# Recognition of PqqD by a designed minibinder

The binder covers a surface of the pyrroloquinoline quinone biosynthesis peptide chaperone PqqD, from Pseudomonadota, that runs from a pair of strands and their charged loops to a neighbouring helical face. The starting design, 92 residues long, lays its first strand along an exposed strand edge of the target and rests its second helix across the pair. All structures and changes in binding described here come from computation, not measurement.

Target sequence: MSAAPSLAPQVRLRHDAARGQWVLLAPERVVVLDEVAHAILSRLDGRTTIDGIAAALAREYEAPPAEIAADVREALEDLHRKGLVRL

Starting binder: SLRELIDDFLREATVRIRRAAAEQGEMLSAEVAREILSMILARPQPEAVRGGNLRLPMYITRFSGRRARPVLQIDVEMRDGEISVSAREIPQ

This is the structural model for those sequences.
């Protein structure tokens, strides 16, 4: 069974226009995203596996898929431990 | 009206949150600050409510590379109808 990550139900992805950057909004927390974190999180739809996300990002950034997959997995595991992502 | 009182509270708290964050080098849009404040107020927060006073902690966190790390804590308090906001850096 392949994991297809999603944002936790209480979490929202929003564009902070005044700062020209993206954030995750959660109760009691604002997470300011860098470009790579936004690229990962914008692909969380509950239907795309971690490997699928990594493959798409590897094409976009012209980077090794295995390296991208490791980065994606580590970032999502961190956010999962913080209650922001469901795996 | 009650609606007007709530809107005034949200507007004032939003301004103070943005000011407190900016003093510590963190900039938030008015829309983001108001939205997160509304999310906090919509959820039960037993640890944040004591003795009839309201205390709403919020955290600014930065995601860099592979990890999200909190960098700033902002406390919004209401006592006797007065709003106070303070901010402090979180040690890494």
């Amino acid at each position: 069974m392949s994991a297809a990550p999603s944002l936790a139900p209480q979490v929202r992805l929003r564009h902070d226009a005044a700062r020209g950057q993206w954030v995750l909004l959660a109760p009691e927390r604002v997470v300011v995203l860098d470009e790579v974190a936004h690229a990962i999180l914008s692909r969380l739809d509950g239907r795309t596996t971690i490997d699928g996300i990594a493959a798409a990002l590897a094409r976009e950034y012209e980077a090794p898929p295995a390296e991208i997959a490791a980065d994606v997995r580590e970032a999502l595991e961190d956010l999962h431990r913080k209650g922001l992502v469901r795996l | 009206s009650l609606r007007e009182l709530i809107d005034d509270f949200l507007r004032e708290a939003t301004v103070r949150i943005r000011r407190a964050a900016a003093e510590q080098g963190e900039m938030l849009s008015a829309e983001v600050a108001r939205e997160i404040l509304s999310m906090i107020l919509a959820r039960p927060q037993p640890e944040a409510v004591r003795g009839g006073n309201l205390r709403l902690p919020m955290y600014i966190t930065r995601f860099s590379g592979r990890r999200a790390r909190p960098v700033l804590q902002i406390d919004v308090e209401m006592r006797d109808g007065e709003i106070s906001v303070s901010a402090r850096e979180i040690p890494q």

Each candidate carries one mutation in the binder and is compared with the current lead, initially the starting design.

## 1. Alanine 68 to asparagine

Binder Ala68, in the second strand, hydrogen-bonds through its backbone to target Asp78 and Lys82 and rests against the lysine. Asparagine here is predicted to be severely damaging. The candidate cannot be placed reliably on the target, so crowding by the larger side chain is only a possible cause.

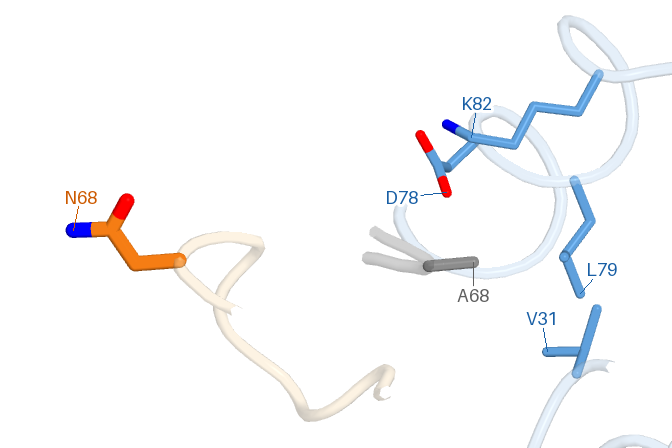
Alanine 68 (gray) to asparagine (orange), laid onto the earlier pose, with target Val31, Asp78, Leu79 and Lys82 (blue). The close-ups each come from a single predicted structure, whose polar contacts are dashed; the text counts only contacts that most of the models share.

## 2. Methionine 39 to arginine

In the binder's second helix, Met39 touches target Arg12, Leu25 and Ala26. Arginine is predicted to be tolerated, without gain, and is not kept. It leaves Arg12 and hydrogen-bonds to the backbone of target Gln10. It still covers Leu25 and Ala26, suggesting that its long stem can stand in for methionine.

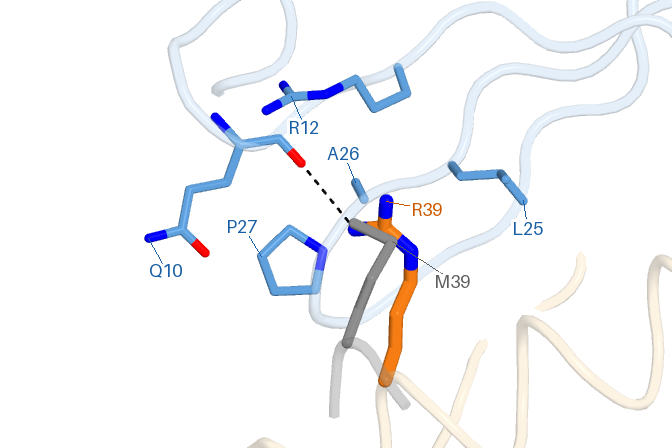
Methionine 39 to arginine, with target Gln10, Arg12, Leu25 and Ala26.

## 3. Arginine 62 to threonine

Arg62, in the binder's first strand, lies against target Val32. The mutation to threonine is predicted to be very harmful, and no dependable binding geometry emerges. Threonine generally suits strands, but its short, branched side chain may be unable to replace arginine's packing.

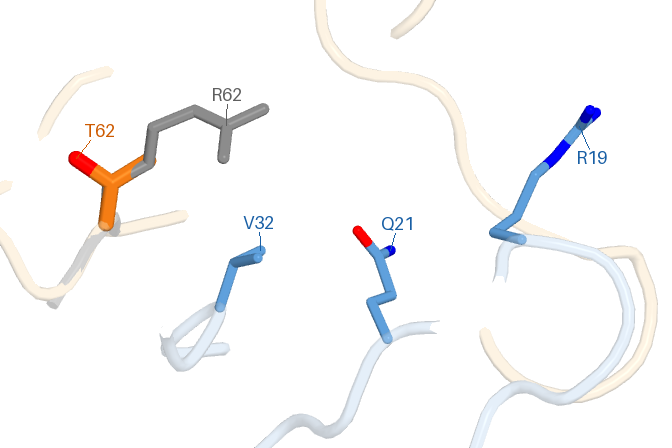
Arginine 62 to threonine, with target Arg19, Gln21 and Val32.

## 4. Alanine 68 to lysine

Lysine replaces binder Ala68, whose backbone bonds to target Asp78 and Lys82. The change is predicted to be damaging. Lys68 holds no steady contact, and binder Arg66 and Arg67 release target Glu74 and Asp78, although contacts form elsewhere. A long cation near target Lys82 plausibly pushes this segment away.

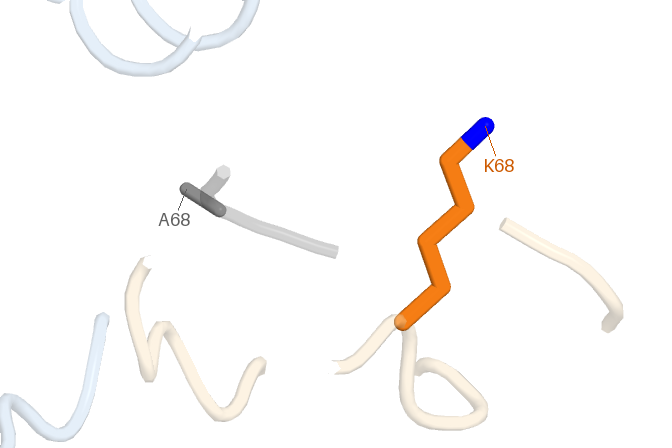
Alanine 68 to lysine, with the old binder laid onto the new pose and no target residue near enough to draw.

## 5. Glutamate 26 to arginine

Binder Glu26 sits in a loop and has no lasting contact with the target. Reversing its charge with arginine is predicted to be harmful. The candidate's placement is uncertain, and the contacts offer no explanation.

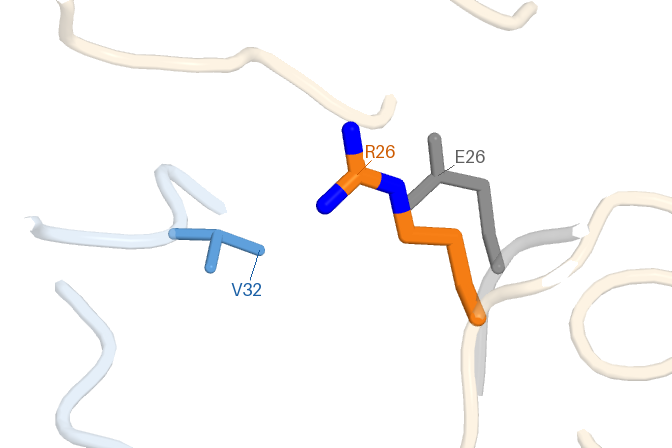
Glutamate 26 to arginine, with target Val32.

## 6. Threonine 61 to tyrosine

Thr61, in the binder's first strand, pairs its backbone with target Val30 and Val32 and touches Val31. Tyrosine is predicted to be highly advantageous, and this candidate becomes the current lead. Tyr61 preserves those contacts and also reaches target Arg29 and Lys82. The likely benefit is a broad ring that covers valine and the hydrocarbon stems of the basic residues, linking the target's strand edge to its helix.

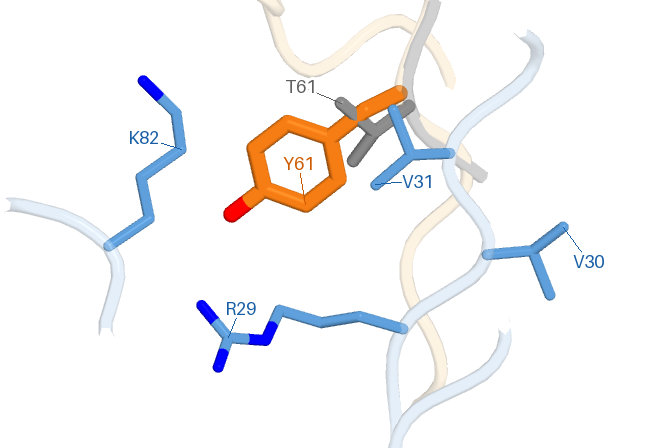
Threonine 61 to tyrosine, with target Arg29, Val30, Val31 and Lys82.

## 7. Alanine 68 to threonine

In the current lead, binder Ala68 still makes backbone hydrogen bonds to target Asp78 and Lys82. Threonine in its place is predicted to be very damaging. It adds side-chain hydrogen bonds to both residues but gives up the backbone bond to Lys82. The new bonds may not repay the cost of fitting a branched, polar group into a tight space.

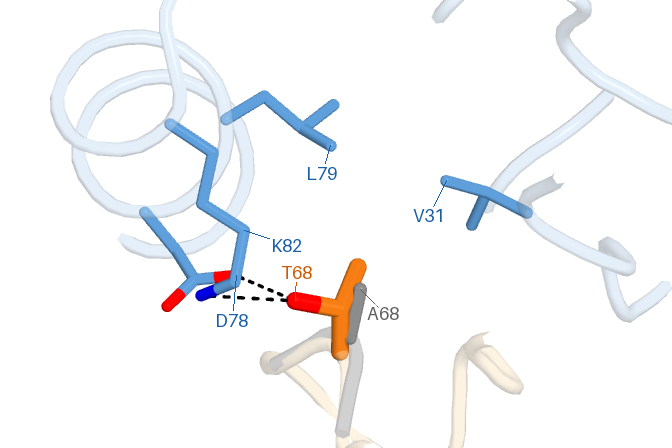
Alanine 68 to threonine, with target Val31, Asp78, Leu79 and Lys82.

## 8. Arginine 66 to lysine

From a binder loop, Arg66 forms salt bridges with target Asp71 and Glu74. Lysine is predicted to be harmless but no better, so arginine stays. Lys66 touches both acids while bridging only to Asp71, which suggests that the bridge to Glu74 contributes little.

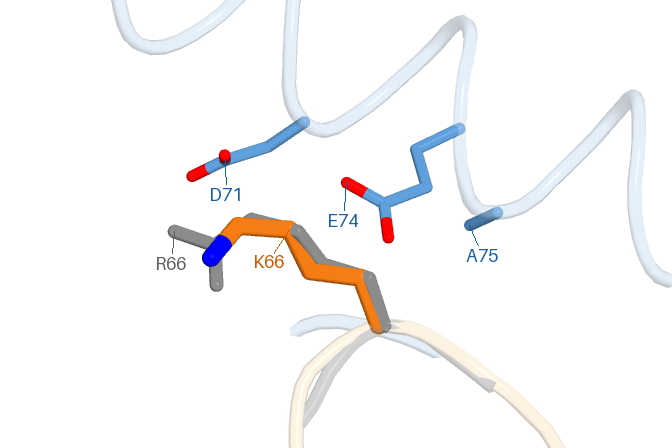
Arginine 66 to lysine, with target Asp71, Glu74 and Ala75.

## 9. Glutamate 35 to valine

Glu35, in the binder's second helix, forms salt bridges with target Arg12 and Arg14 and leans on Leu25. The valine mutation is predicted to be harmful. Val35 retains only Leu25, and binder Ser29 loses its backbone bond to target Asp16. Binder Glu31 takes up a bridge to Arg14, but apparently cannot replace an acid at position 35.

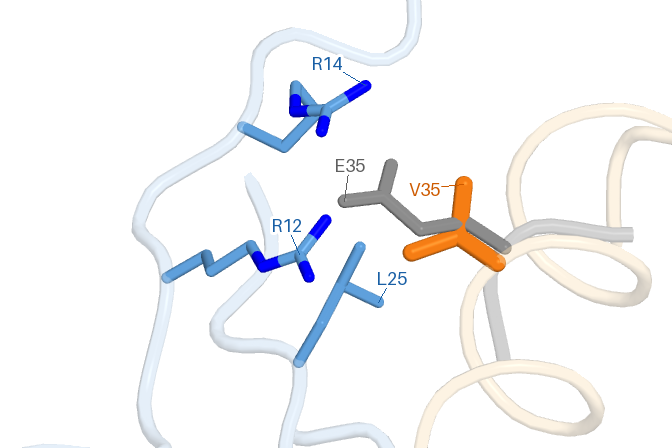
Glutamate 35 to valine, with target Arg12, Arg14 and Leu25.

## 10. Isoleucine 36 to glutamine

On the same binder helix, Ile36 makes nonpolar contact with target Leu25 and Val30. Glutamine is predicted to be helpful and joins Tyr61 in the current lead. Gln36 stays against Val30 and hydrogen-bonds to the backbone of target Ala26 and Arg29. Its amide probably satisfies main-chain groups at this turn, which isoleucine cannot do.

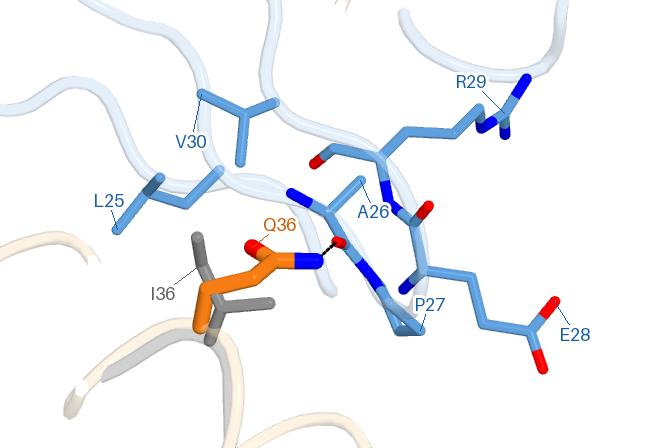
Isoleucine 36 to glutamine, with the target segment from Leu25 to Val30.

## 11. Arginine 66 to phenylalanine

Binder Arg66 now touches target Asp71 and Glu74, with a salt bridge to the former. Phenylalanine is predicted to be neutral in effect and is not adopted. The ring meets both acids as well as target Val36 and Ala75, so added packing may offset the lost charge pair.

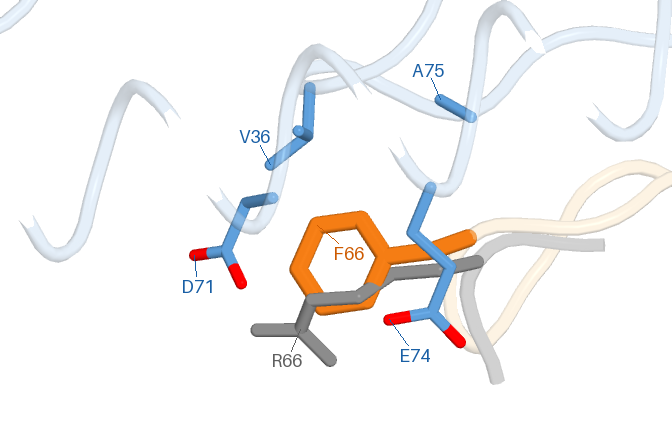
Arginine 66 to phenylalanine, with target Val36, Asp71, Glu74 and Ala75.

## 12. Alanine 68 to asparagine

With Tyr61 and Gln36 in the binder, asparagine replaces Ala68, which bonds to target Asp78 and Lys82 and rests on the latter. The mutation is predicted to be severely harmful. Asn68 keeps the backbone bonds and reaches target Leu79, but binder Tyr61 parts from Lys82 and binder Arg67 from Asp78. The extra bulk seems to be accommodated at its neighbours' expense.

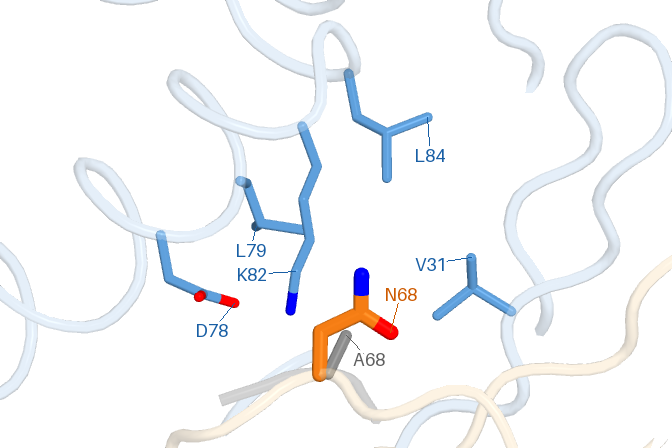
Alanine 68 to asparagine, with target Val31, Asp78, Leu79, Lys82 and Leu84.

## 13. Tyrosine 61 to glutamate

Binder Tyr61 lies against target Arg29, Val31 and Lys82. Exchanging it for glutamate is predicted to be damaging. Glu61 maintains the strand pairing and forms a salt bridge with Arg29, but loses Lys82, while binder Gln36 loses its bond to the Arg29 backbone. Aromatic coverage appears to matter more here than complementary charge.

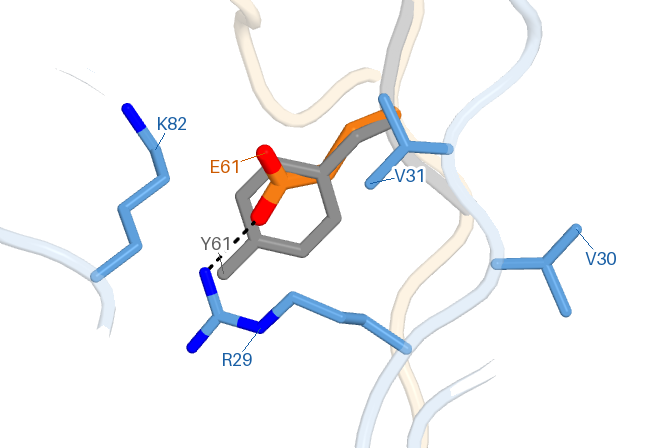
Tyrosine 61 to glutamate, with target Arg29, Val30, Val31 and Lys82.

## 14. Serine 29 to arginine

Ser29, in a binder loop, hydrogen-bonds to target Asp16 through both backbone and side chain. Arginine is predicted to be highly damaging. It touches Asp16 without these bonds or a salt bridge, and binder Val32 loses contact with that aspartate. Serine's small hydroxyl probably allows a close fit that a long cation cannot reproduce.

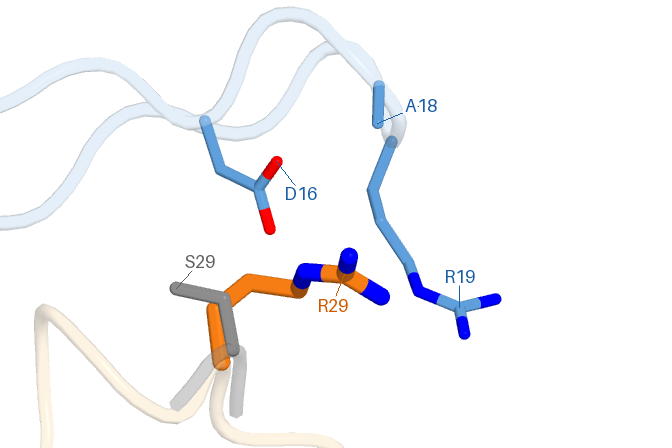
Serine 29 to arginine, with target Asp16, Ala18 and Arg19.

## 15. Arginine 18 to aspartate

Arg18, in the binder's first helix, sits near the like charge of target Arg19. Aspartate at this position is predicted to be harmful. It does form a salt bridge with Arg19, so the local contacts do not explain the result. Binder Gln36 loses its bond to the backbone of target Arg29, which may contribute.

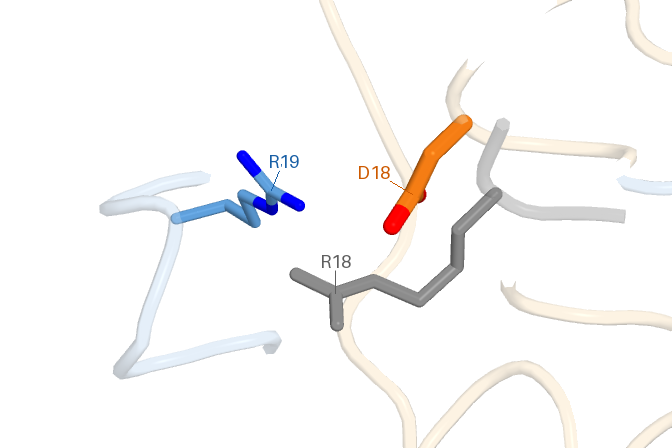
Arginine 18 to aspartate, with target Arg19 and the old binder laid onto the new pose.

## 16. Methionine 27 to proline

Binder Met27, a loop residue, touches target Arg19 and makes a backbone hydrogen bond to target Gln21. Proline is predicted to be advantageous and is carried forward. The backbones of binder Pro27 and Glu26 now bond to Arg19, and Glu26 adds a salt bridge to it. Proline's ring plausibly holds the loop in a shape suited to this arginine.

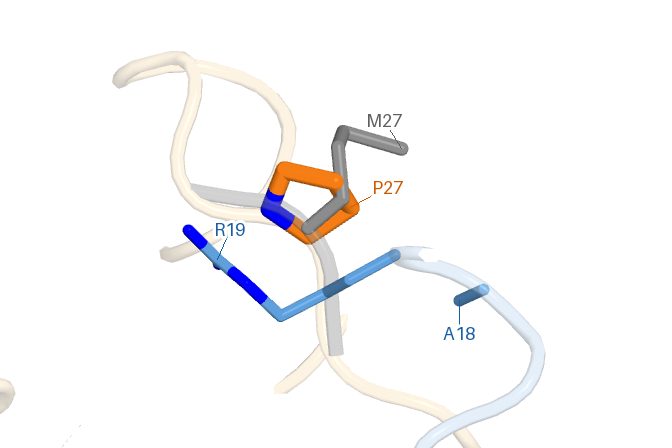
Methionine 27 to proline, with target Ala18 and Arg19.

## 17. Arginine 62 to methionine

In the current lead, binder Arg62 lies near the positive charge of target Arg19 and no longer touches target Val32. Methionine is predicted to be tolerated, with no advantage, and is not retained. It restores the Val32 contact, while binder Glu26 loses its backbone bond to Arg19. Taken with the threonine candidate, this suggests that a long, flexible side chain matters more than charge.

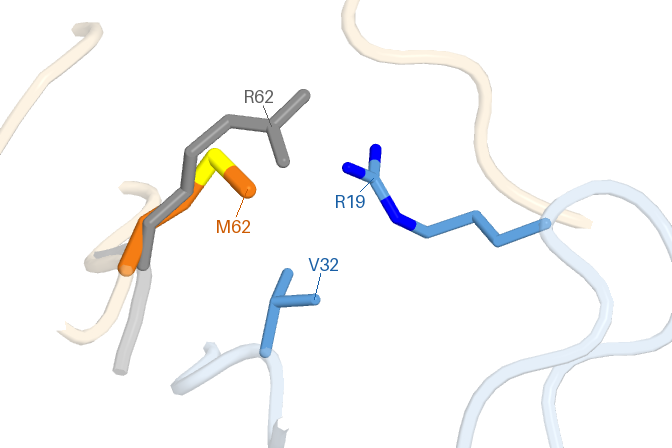
Arginine 62 to methionine, with target Arg19 and Val32.

## 18. Arginine 66 to phenylalanine

With Pro27 in the binder, Arg66 bridges to target Asp71 and Glu74. Phenylalanine is predicted to be harmless, bringing no gain, and the current lead stands. The ring contacts both acids and target Ala75, while binder Phe63 leaves target Val31. Packing and charge pairing again seem interchangeable here.

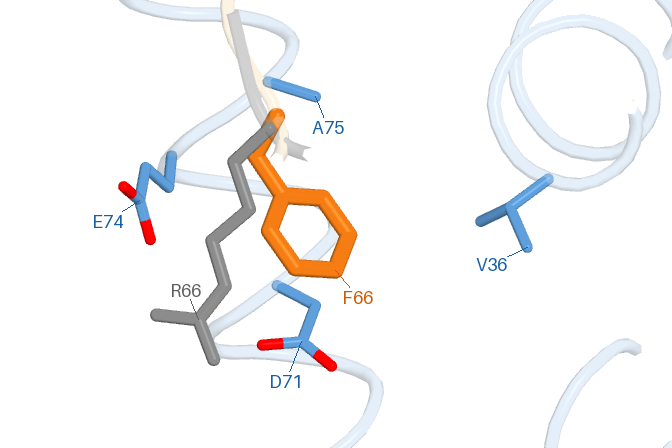
Arginine 66 to phenylalanine, with target Val36, Asp71, Glu74 and Ala75.

## The resulting design

The best design overall is candidate 16, which combines threonine 61 to tyrosine, isoleucine 36 to glutamine and methionine 27 to proline. It is predicted to bind far better than the starting design, and its interface is modelled with confidence.

Final binder: SLRELIDDFLREATVRIRRAAAEQGEPLSAEVAREQLSMILARPQPEAVRGGNLRLPMYIYRFSGRRARPVLQIDVEMRDGEISVSAREIPQ

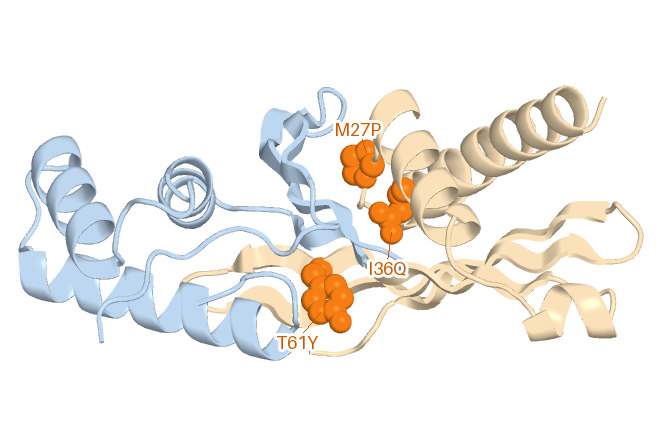
The final complex, with the target pale blue, the binder pale orange and the mutated side chains as orange spheres.

## What PqqD asks of a binder

The predictions favor a binder strand whose positions 59, 61 and 63 pair with the backbone of target Glu28, Val30 and Val32. Tyrosine at 61 extends this contact over target Arg29, Val31 and Lys82. Binder Phe63, never varied, covers a nonpolar patch that includes target Leu33, Ala37, Ala75 and Leu79.

Along the second helix and the loop before it, they favor well-placed polar groups: glutamine at 36 for the target's backbone, glutamate at 35 for target Arg14, serine at 29 for target Asp16, and glutamate and proline at 26 and 27 for target Arg19. There is more freedom at 39 and 62, which accept methionine or arginine, and at 66, which accepts arginine, lysine or phenylalanine.

Position 68 is best left as alanine, since every larger residue tried is predicted to be harmful. The predictions also disfavor threonine at 62 and mutations justified by opposite charge alone, as at 18, 29 and 61. On this surface, a new salt bridge seems a poor exchange for existing packing or hydrogen bonds.